The target is a GNAT family N-acetyltransferase from Actinomycetes. The site lies mainly on a set of strands that display the aromatic residues W60, F123, W133 and W136 alongside H126, R135 and H137. The acidic E55 and D57 lead into a loop carrying W58 and P59, and nearby helices contribute V85, E86, M88 and W100.

Target sequence: MAPGGRARILAGPRRRVAPAANGRSTDDKGDGVDAAQTWRLLHGTEPVGEITVTEQDWPWLSGPFSPRPRFADFAPLFARELALVEAMATDDSAAAAEAWETAYAPITSALRLEGPDGAVAGFLLHIEDGSAWFRWHD

The binder is a helical minibinder of 69 residues, starting from this sequence: MSYIEKDFEELKRLLKENEGDEEAIKEAIIAFFMSPLLQPRRNKDIMDEAFEELAKYGITKEDAKEIMS

This is the structural model for those sequences.
Amino acid sequence: MAPGGRARILAGPRRRVAPAANGRSTDDKGDGVDAAQTWRLLHGTEPVGEITVTEQDWPWLSGPFSPRPRFADFAPLFARELALVEAMATDDSAAAAEAWETAYAPITSALRLEGPDGAVAGFLLHIEDGSAWFRWHD
Amino acid sequence: MSYIEKDFEELKRLLKENEGDEEAIKEAIIAFFMSPLLQPRRNKDIMDEAFEELAKYGITKEDAKEIMS
């Protein structure tokens, strides 16, 4: 059972302009990005890094990740969670799912993800080797 | 082998059990599309099947996008 996203369904009021990727009226592959958009990763108000979205394949947004110095404090968390996601590809045990949930929780507890229209209520974000890919919900 | 087929079976079960319950249906959709096992370019077939299943309940891809936003 995939965790995390279900717990956030009722986290906040529905509001505002949908982010460009989720608000566009196109198919999965045809959601072209006419201009790159910037998403910001924040710890409180401190910038941790920026994602330049260059590709959209709903529900996914992806592109280069530009770390700020503070990202060094969080890089091990992203490395750990992604390794556990990869392990789950060949291990369907409850223990594997719980291990990932435990590894991912600090990311959502410490960090906010802001798109062009403000912070999102929930996100699943992976960062590796200067690239990021994520999906979000309100 | 990944869990993603198990997540898809759970989506199908929830859609059937909660037909007519809009909030439960929305929660099931969010849970599926937020699964960590659903990764870019690895799950095209499962994504296609999920939209086919949603269509049985009158739920379009645009409806799913609205639910997530």
């Amino acid at each position: 059972m995939a965790p995390g996203g279900r717990a956030r369904i009722l986290a906040g009021p529905r509001r505002r302009v949908a982010p460009a990727a989720n608000g566009r009226s196109t198919d999965d592959k045809g959601d072209g990005v006419d201009a790159a958009q910037t998403w910001r990763l924040l710890h409180g108000t401190e910038p941790v890094g920026e994602i330049t979205v260059t590709e959209q394949d709903w529900p996914w947004l992806s592109g280069p990740f530009s770390p700020r110095p503070r990202f060094a404090d969080f890089a091990p968390l992203f490395a750990r969670e992604l390794a556990l996601v990869e392990a789950m590809a060949t291990d369907d045990s409850a223990a594997a799912a719980e291990a990932w949930e435990t590894a991912y929780a600090p990311i959502t507890s410490a960090l906010r993800l802001e798109g062009p229209d403000g912070a999102v209520a929930g996100f699943l974000l992976h960062i590796e080797d200067g690239s990021a890919w994520f999906r979000w919900h309100d | 082998m990944s869990y993603i087929e198990k997540d898809f079976e759970e989506l199908k079960r929830l859609l059937k059990e909660n037909e007519g319950d809009e909030e439960a249906i929305k929660e099931a959709i969010i849970a599926f599309f937020m699964s960590p096992l659903l990764q870019p370019r690895r799950n095209k077939d499962i994504m296609d099947e999920a939209f086919e299943e949603l269509a049985k309940y009158g739920i379009t891809k645009e409806d799913a996008k609205e639910i997530m936003s």

Nothing here rests on measurement, as every structure and every effect on binding is computed.

In the starting complex, the binder's second helix sets F33 against target W58, and M34 against target F123, L124, R135, W136 and H137. The backbone of binder F33, S35 and L38 hydrogen bonds to target R135, while Q39 and P40, in the loop after that helix, reach target W60 and W133. Binder F51, K65 and M68 also gather around target W58. Each mutant is made from and compared with the template, the best design so far, which at first is this one.

## Mutant 1: D7Y

Should D7Y be adopted, the target is predicted to be held far more weakly. D7 sits in the binder's first helix and has no lasting contact with the target, yet with tyrosine there the binder cannot be placed reliably. The contacts do not explain the loss, and the template keeps D7.

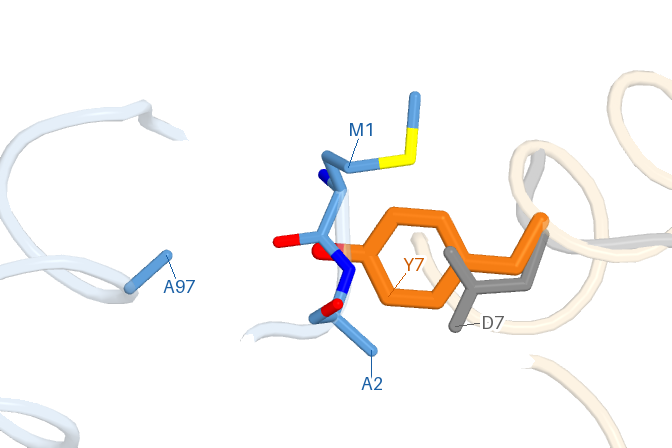
D7Y, with the mutant laid onto the template's pose near target M1, A2 and A97; the old side chain is gray, the new one orange and the target's residues blue. Each close-up shows one of several predicted models, with close polar atoms joined by dashes; a bond that most other predictions lack is treated as absent in the text.

## Mutant 2: K6R, P36L, L38F and R42Q

Per the model, K6R, P36L, L38F and R42Q together probably leave recognition of the target about as it was. In the template, binder K6 and R42 form salt bridges with target D92 and E86, respectively, P36 rests on target M88 and W100, and the L38 backbone bonds to target R135.

The mutant docks differently. Its R6 only grazes target D92, loop residues L36 and F38 find no stable partner, and Q42 lies against target W60 and W133. The new arrangement seems to make up for what is lost, but it brings no gain and is not carried forward.

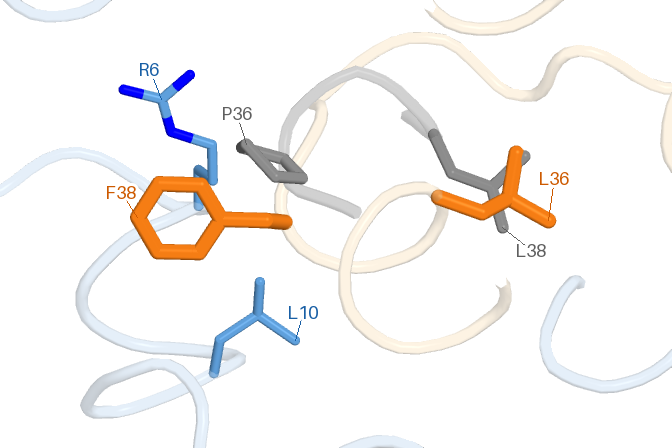
P36L and L38F near target R6 and L10, with the old binder laid onto the new pose.

## Mutant 3: P36R

P36R probably impairs binding, as modelled. The binder's loop proline fits against target M88 and W100, whereas the arginine, in a different pose, only brushes target W58 and P59. A long, charged side chain is presumably a poor match for the nonpolar patch that the compact ring covers. P36 stays.

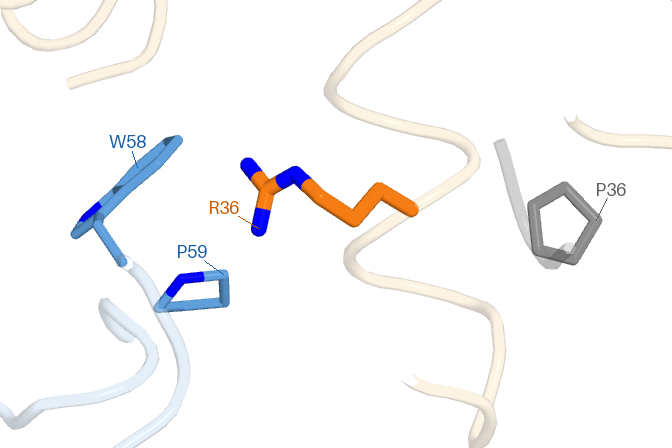
P36R near target W58 and P59, with the old binder superposed on the new pose.

## Mutant 4: M1Q, S35E, K65Q and E66Q

Should M1Q, S35E, K65Q and E66Q be adopted, the expected hold on the target is far weaker. No convincing complex emerges. In the template, binder M1 scarcely reaches target D92 and E66 has no regular partner, but the S35 backbone bonds to target R135 and K65, in the fourth helix, leans on target W58. The substitutions at 35 and 65 are thus the natural suspects, though neither is isolated. The template is unchanged.

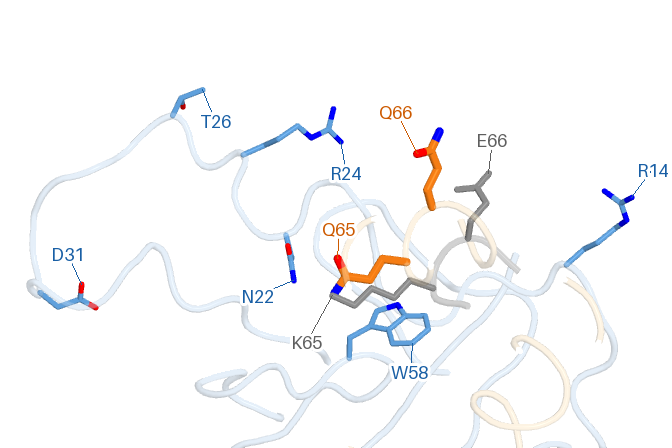
K65Q and E66Q, shown with target R14, N22, R24, T26, D31 and W58.

## Mutant 5: Q39G

Per the model, Q39G probably impairs recognition of the target. Binder Q39 reaches from the loop to lie on target W60 and hydrogen bond to H126 and W133. Glycine keeps only a marginal contact with W60. The binder shifts, gaining a salt bridge from its K44 to target D57 and losing the bond from its Y3 to the backbone of target D92. The new ion pair apparently cannot replace a polar side chain seated among the rings, and Q39 is retained.

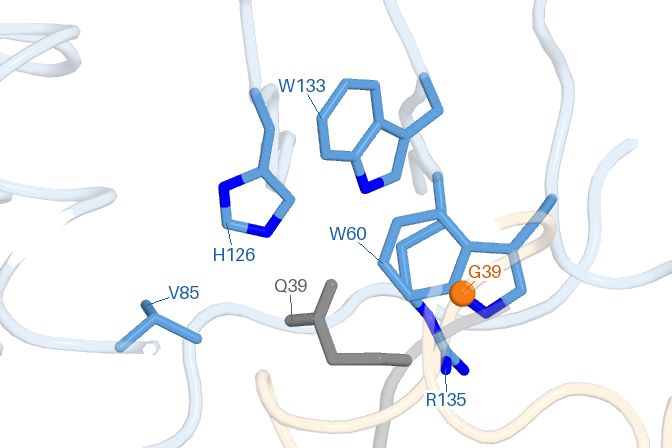
Q39G among target W60, V85, H126, W133 and R135.

## Mutant 6: Y3R, M34F, R41Q and M68L

Y3R, M34F, R41Q and M68L together probably make little difference to predicted binding. Binder R3 still touches target D92 but lacks the tyrosine's hydrogen bonds to the target backbone. F34 meets only R135 of the broad target patch that methionine covers, and Q41 gives up a glancing approach to target E55 and D57. L68 keeps target W58 but loses H137 and the backbone bond to D138.

As the pose shifts, binder K6 also loses its salt bridge, while F33 picks up target P59 and A64 picks up target W58. This extra packing may offset the losses. None of the substitutions is kept.

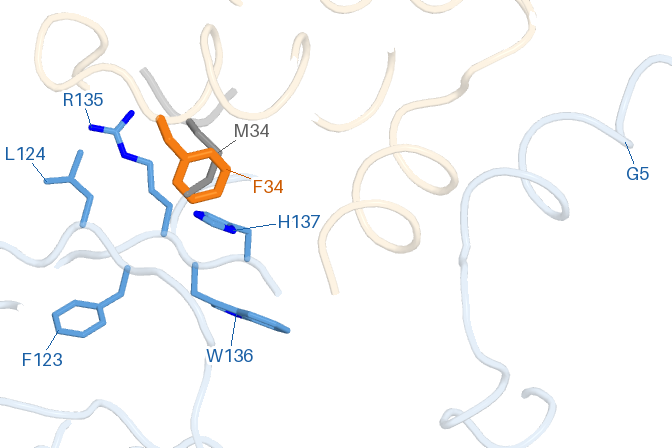
M34F beside target F123, L124, R135, W136 and H137.

## Mutant 7: E66R

Should E66R be adopted, the target is predicted to be held more tightly. Neither side chain at this position in the binder's fourth helix makes a persistent contact with the target. The pose shifts and binder Y3 loses its bond to the backbone of target D92, so the contacts do not account for the gain. One possibility is that a more positive binder suits a site with several acidic residues. This mutant becomes the template.

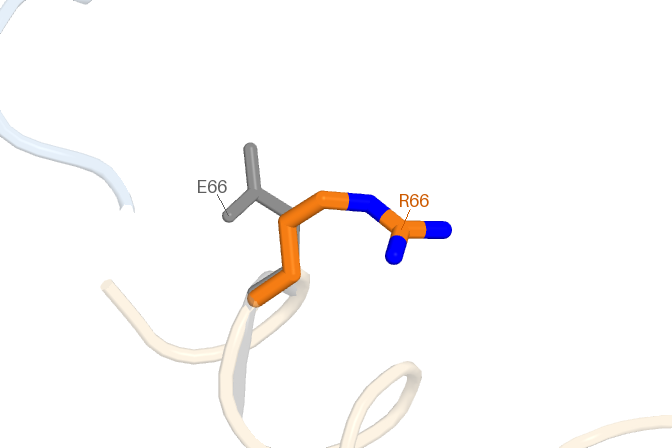
E66R, with the old binder laid onto the new pose and no target residue near enough to draw.

## Mutant 8: N43D

Per the model, N43D probably weakens recognition of the target. Position 43 lies at the start of the binder's third helix, and neither residue engages the target steadily here. The effect looks indirect: the binder moves, its M34 leaves target L124, and its Q39 loses the hydrogen bond to target H126. The template stays as it is.

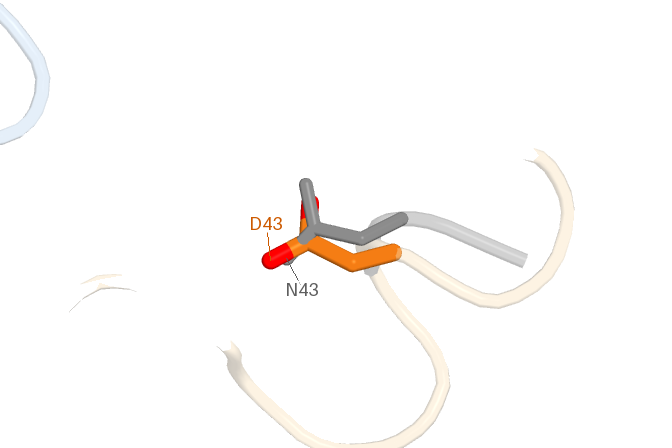
N43D, with no target residue close enough to be shown.

## Mutant 9: D7P, P40K, N43D and M47R

D7P, P40K, N43D and M47R together probably improve binding, as computed. Binder position 7 still has no stable contact. K40 preserves the proline's packing against target W60 and W133, adds S62, and forms a salt bridge with E55. Binder D43 now hydrogen bonds to target W60. Where M47 only skims target W58 and P59, R47 pairs with D57 and bonds to the W58 backbone. In the shifted pose, binder K6 gains a bond to the backbone of target D92 and F33 reaches target P59, while Q39 loses its bond to target W133.

Matching the target's two acids with long, basic side chains is the likeliest source of the gain, although this mutant cannot apportion the credit. All four substitutions enter the template, including N43D, which is unfavorable alone and may be either rescued or simply carried along.

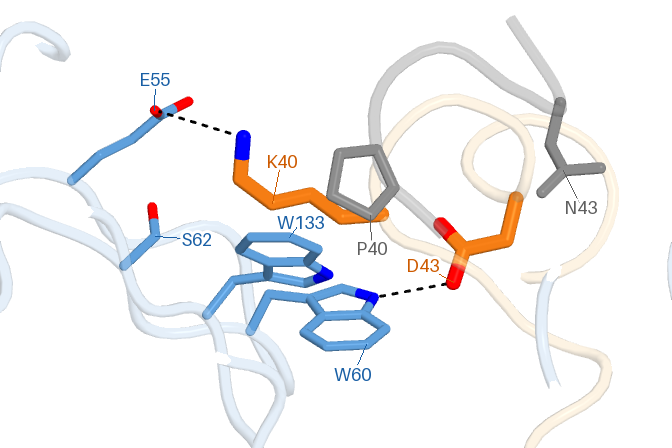
P40K and N43D with target E55, W60, S62 and W133.

## Mutant 10: S35E, L38K, K65G and R66F

Should S35E, L38K, K65G and R66F be adopted, the modelled grip on the target becomes far weaker. The mutant has no dependable docking position. In the template, binder S35 and L38 both offer their backbone to target R135, K65 lies against target W58, and R66 just grazes target G12. Disturbing the loop around R135 is a plausible cause. However, this mutant and mutant 4 both combine S35E with changes at 65 and 66, so S35E cannot be singled out. All four are set aside.

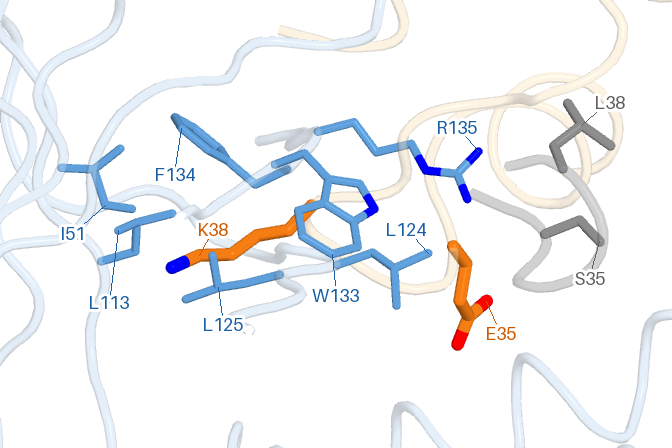
S35E and L38K, with the mutant laid onto the template's pose near target L124, L125, W133, F134 and R135.

## Mutant 11: L38D

Per the model, L38D probably impairs recognition of the target severely. Binder L38 contributes a backbone bond to target R135. The aspartate looks better connected, with a salt bridge to R135, a hydrogen bond to target W60 and packing against both. But the pose shifts, and binder Q39 loses its hold on target V85 and H126. Stripping water from the carboxylate and displacing the loop may cost more than the new contacts return. L38 stays.

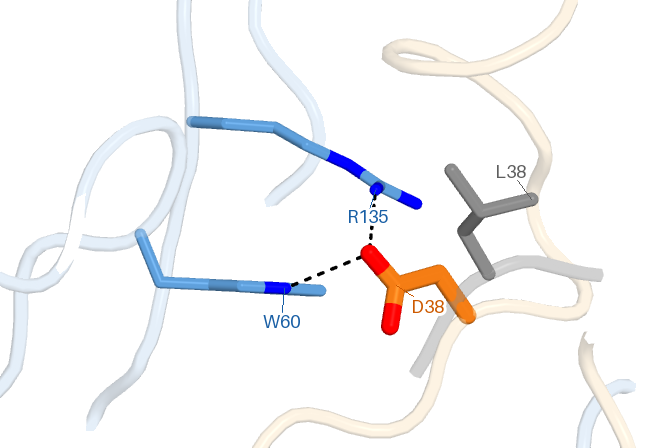
L38D beside target W60 and R135.

## Mutant 12: R47I

R47I probably impairs binding in the prediction. Isoleucine can reproduce neither the arginine's salt bridge with target D57 nor its bond to the W58 backbone, and it hardly reaches P59. As the binder shifts, its Q39, K40 and D43 lose contacts with target H126, S62 and W60, respectively. This suggests that R47 helps position the neighboring loop as well as making its own bonds, and the template retains it.

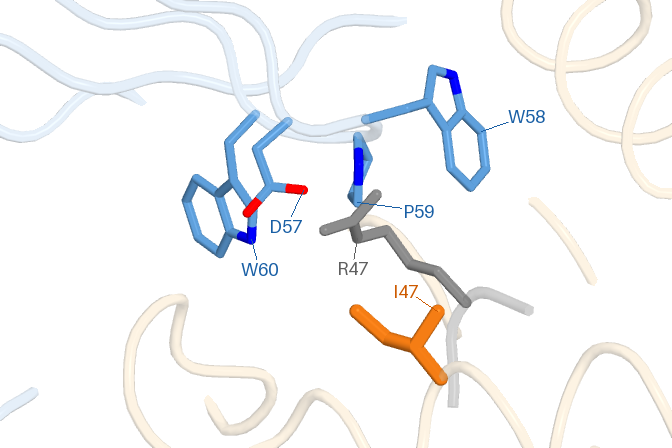
R47I next to target D57, W58, P59 and W60.

## Mutant 13: K40F

Should K40F be adopted, the target is expected to be held far more weakly. Binder K40 runs along target W60, S62 and W133 and pairs with E55, whereas the phenylalanine mutant yields no trustworthy pose. Lost charge is unlikely to be the whole story, since earlier templates dock with proline here. More likely, a broad, rigid ring also fits poorly beside the two tryptophans. K40 is kept.

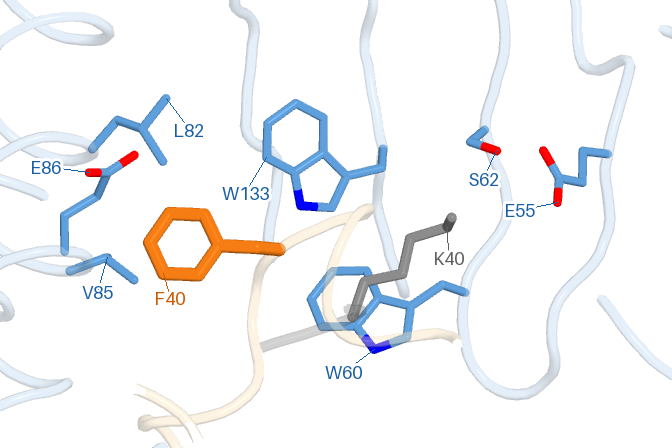
K40F with target E55, W60, S62, L82, V85, E86 and W133.

## Mutant 14: Q39E

Per the model, Q39E probably enhances recognition of the target. In the template, binder Q39 touches target V85 and hydrogen bonds to H126. Glutamate, nearly the same shape, bonds instead to target W133, whose ring NH is a good donor for a carboxylate. The pose holds, and binder L38 and R47 both gain packing against target W60.

Binder K6 and D43 lose their hydrogen bonds to target D92 and W60, respectively, and K61 leaves target W58, but the new fit around W60 and W133 seems to outweigh this. Q39E joins the template.

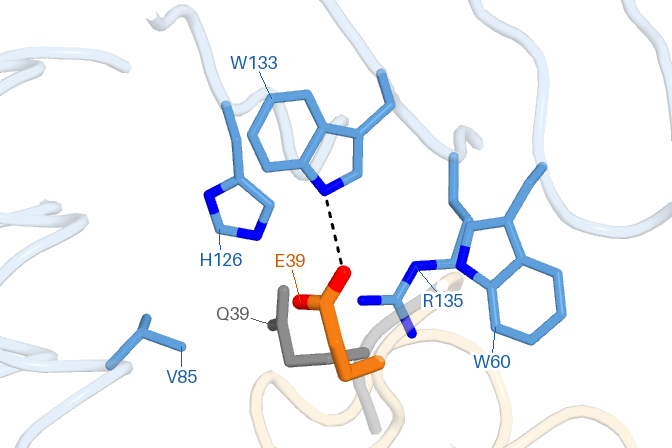
Q39E among target W60, V85, H126, W133 and R135.

## Mutant 15: R47F

R47F probably impairs binding greatly, as modelled. Binder R47 now forms a salt bridge with target D57, bonds to the backbone of D57 and W58, and lies on W60. Phenylalanine packs against target P59 and W60 but offers none of the polar interactions. The pose shifts, with binder K40 gaining a bond to target S62 and L38 coming off W60. Taken with R47I, this argues that nonpolar packing cannot stand in for the guanidinium group. R47 remains.

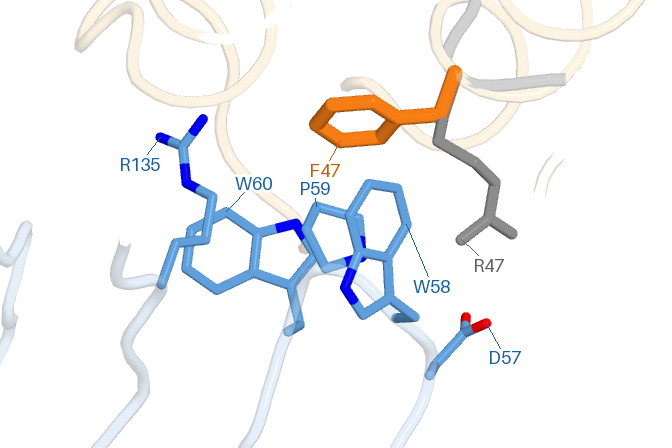
R47F with target D57, W58, P59, W60 and R135.

## Mutant 16: F33M

Should F33M be adopted, the predicted hold on the target is far weaker. Methionine at this position in the binder's second helix keeps the backbone bond to target R135 and the contact with W58, but loses P59. Although the overall pose is unchanged, binder L38 and R47 both come away from target W60, and R47 loses its bond to the D57 backbone. The phenyl ring may brace this part of the target in a way that a flexible chain cannot. F33 is kept.

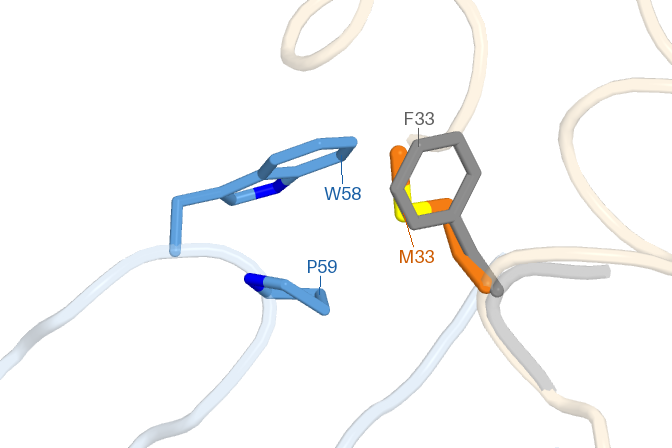
F33M against target W58 and P59.

## What the target wants

The best design is mutant 14, which carries D7P, Q39E, P40K, N43D, M47R and E66R. It is predicted to bind far better than the starting design, and its interface is modelled with confidence.

Final sequence: MSYIEKPFEELKRLLKENEGDEEAIKEAIIAFFMSPLLEKRRDKDIRDEAFEELAKYGITKEDAKRIMS

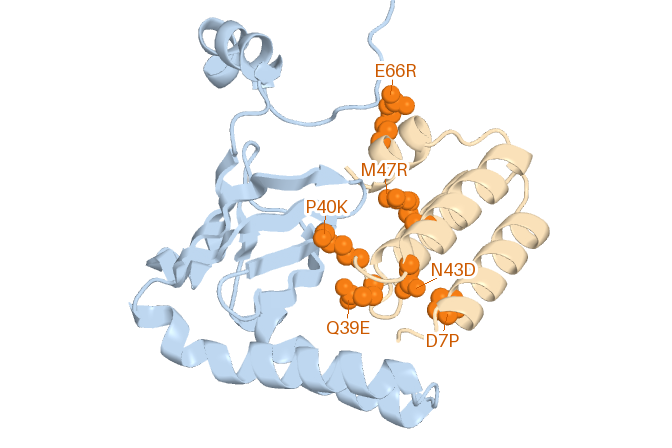
The whole final complex, with the target pale blue, the binder pale orange and the side chains that differ from the start as orange spheres.

The predictions favor a nonpolar center, with an aromatic ring at binder position 33 against target W58 and P59. Binder F51, A64, K65 and M68 also surround W58, M34 covers the patch around target F123 and H137, and a compact P36 meets target M88 and W100. Target R135 is held by the binder's backbone at 33, 35 and 38, with leucine preferred to aspartate at 38.

Around this center, they favor long, charged side chains on the binder: glutamate at 39 to accept a bond from target W133, lysine at 40 to cross the tryptophans to target E55, and arginine at 47 to engage target D57 and the adjacent backbone. Arginine is also preferred to glutamate at 66, without a clear contact to explain it.

They disfavor tyrosine at binder position 7, methionine at 33, arginine at 36, glycine at 39, a bulky ring at 40 and nonpolar replacements at 47. They also weigh against aspartate at 38, even though it makes a salt bridge with the target.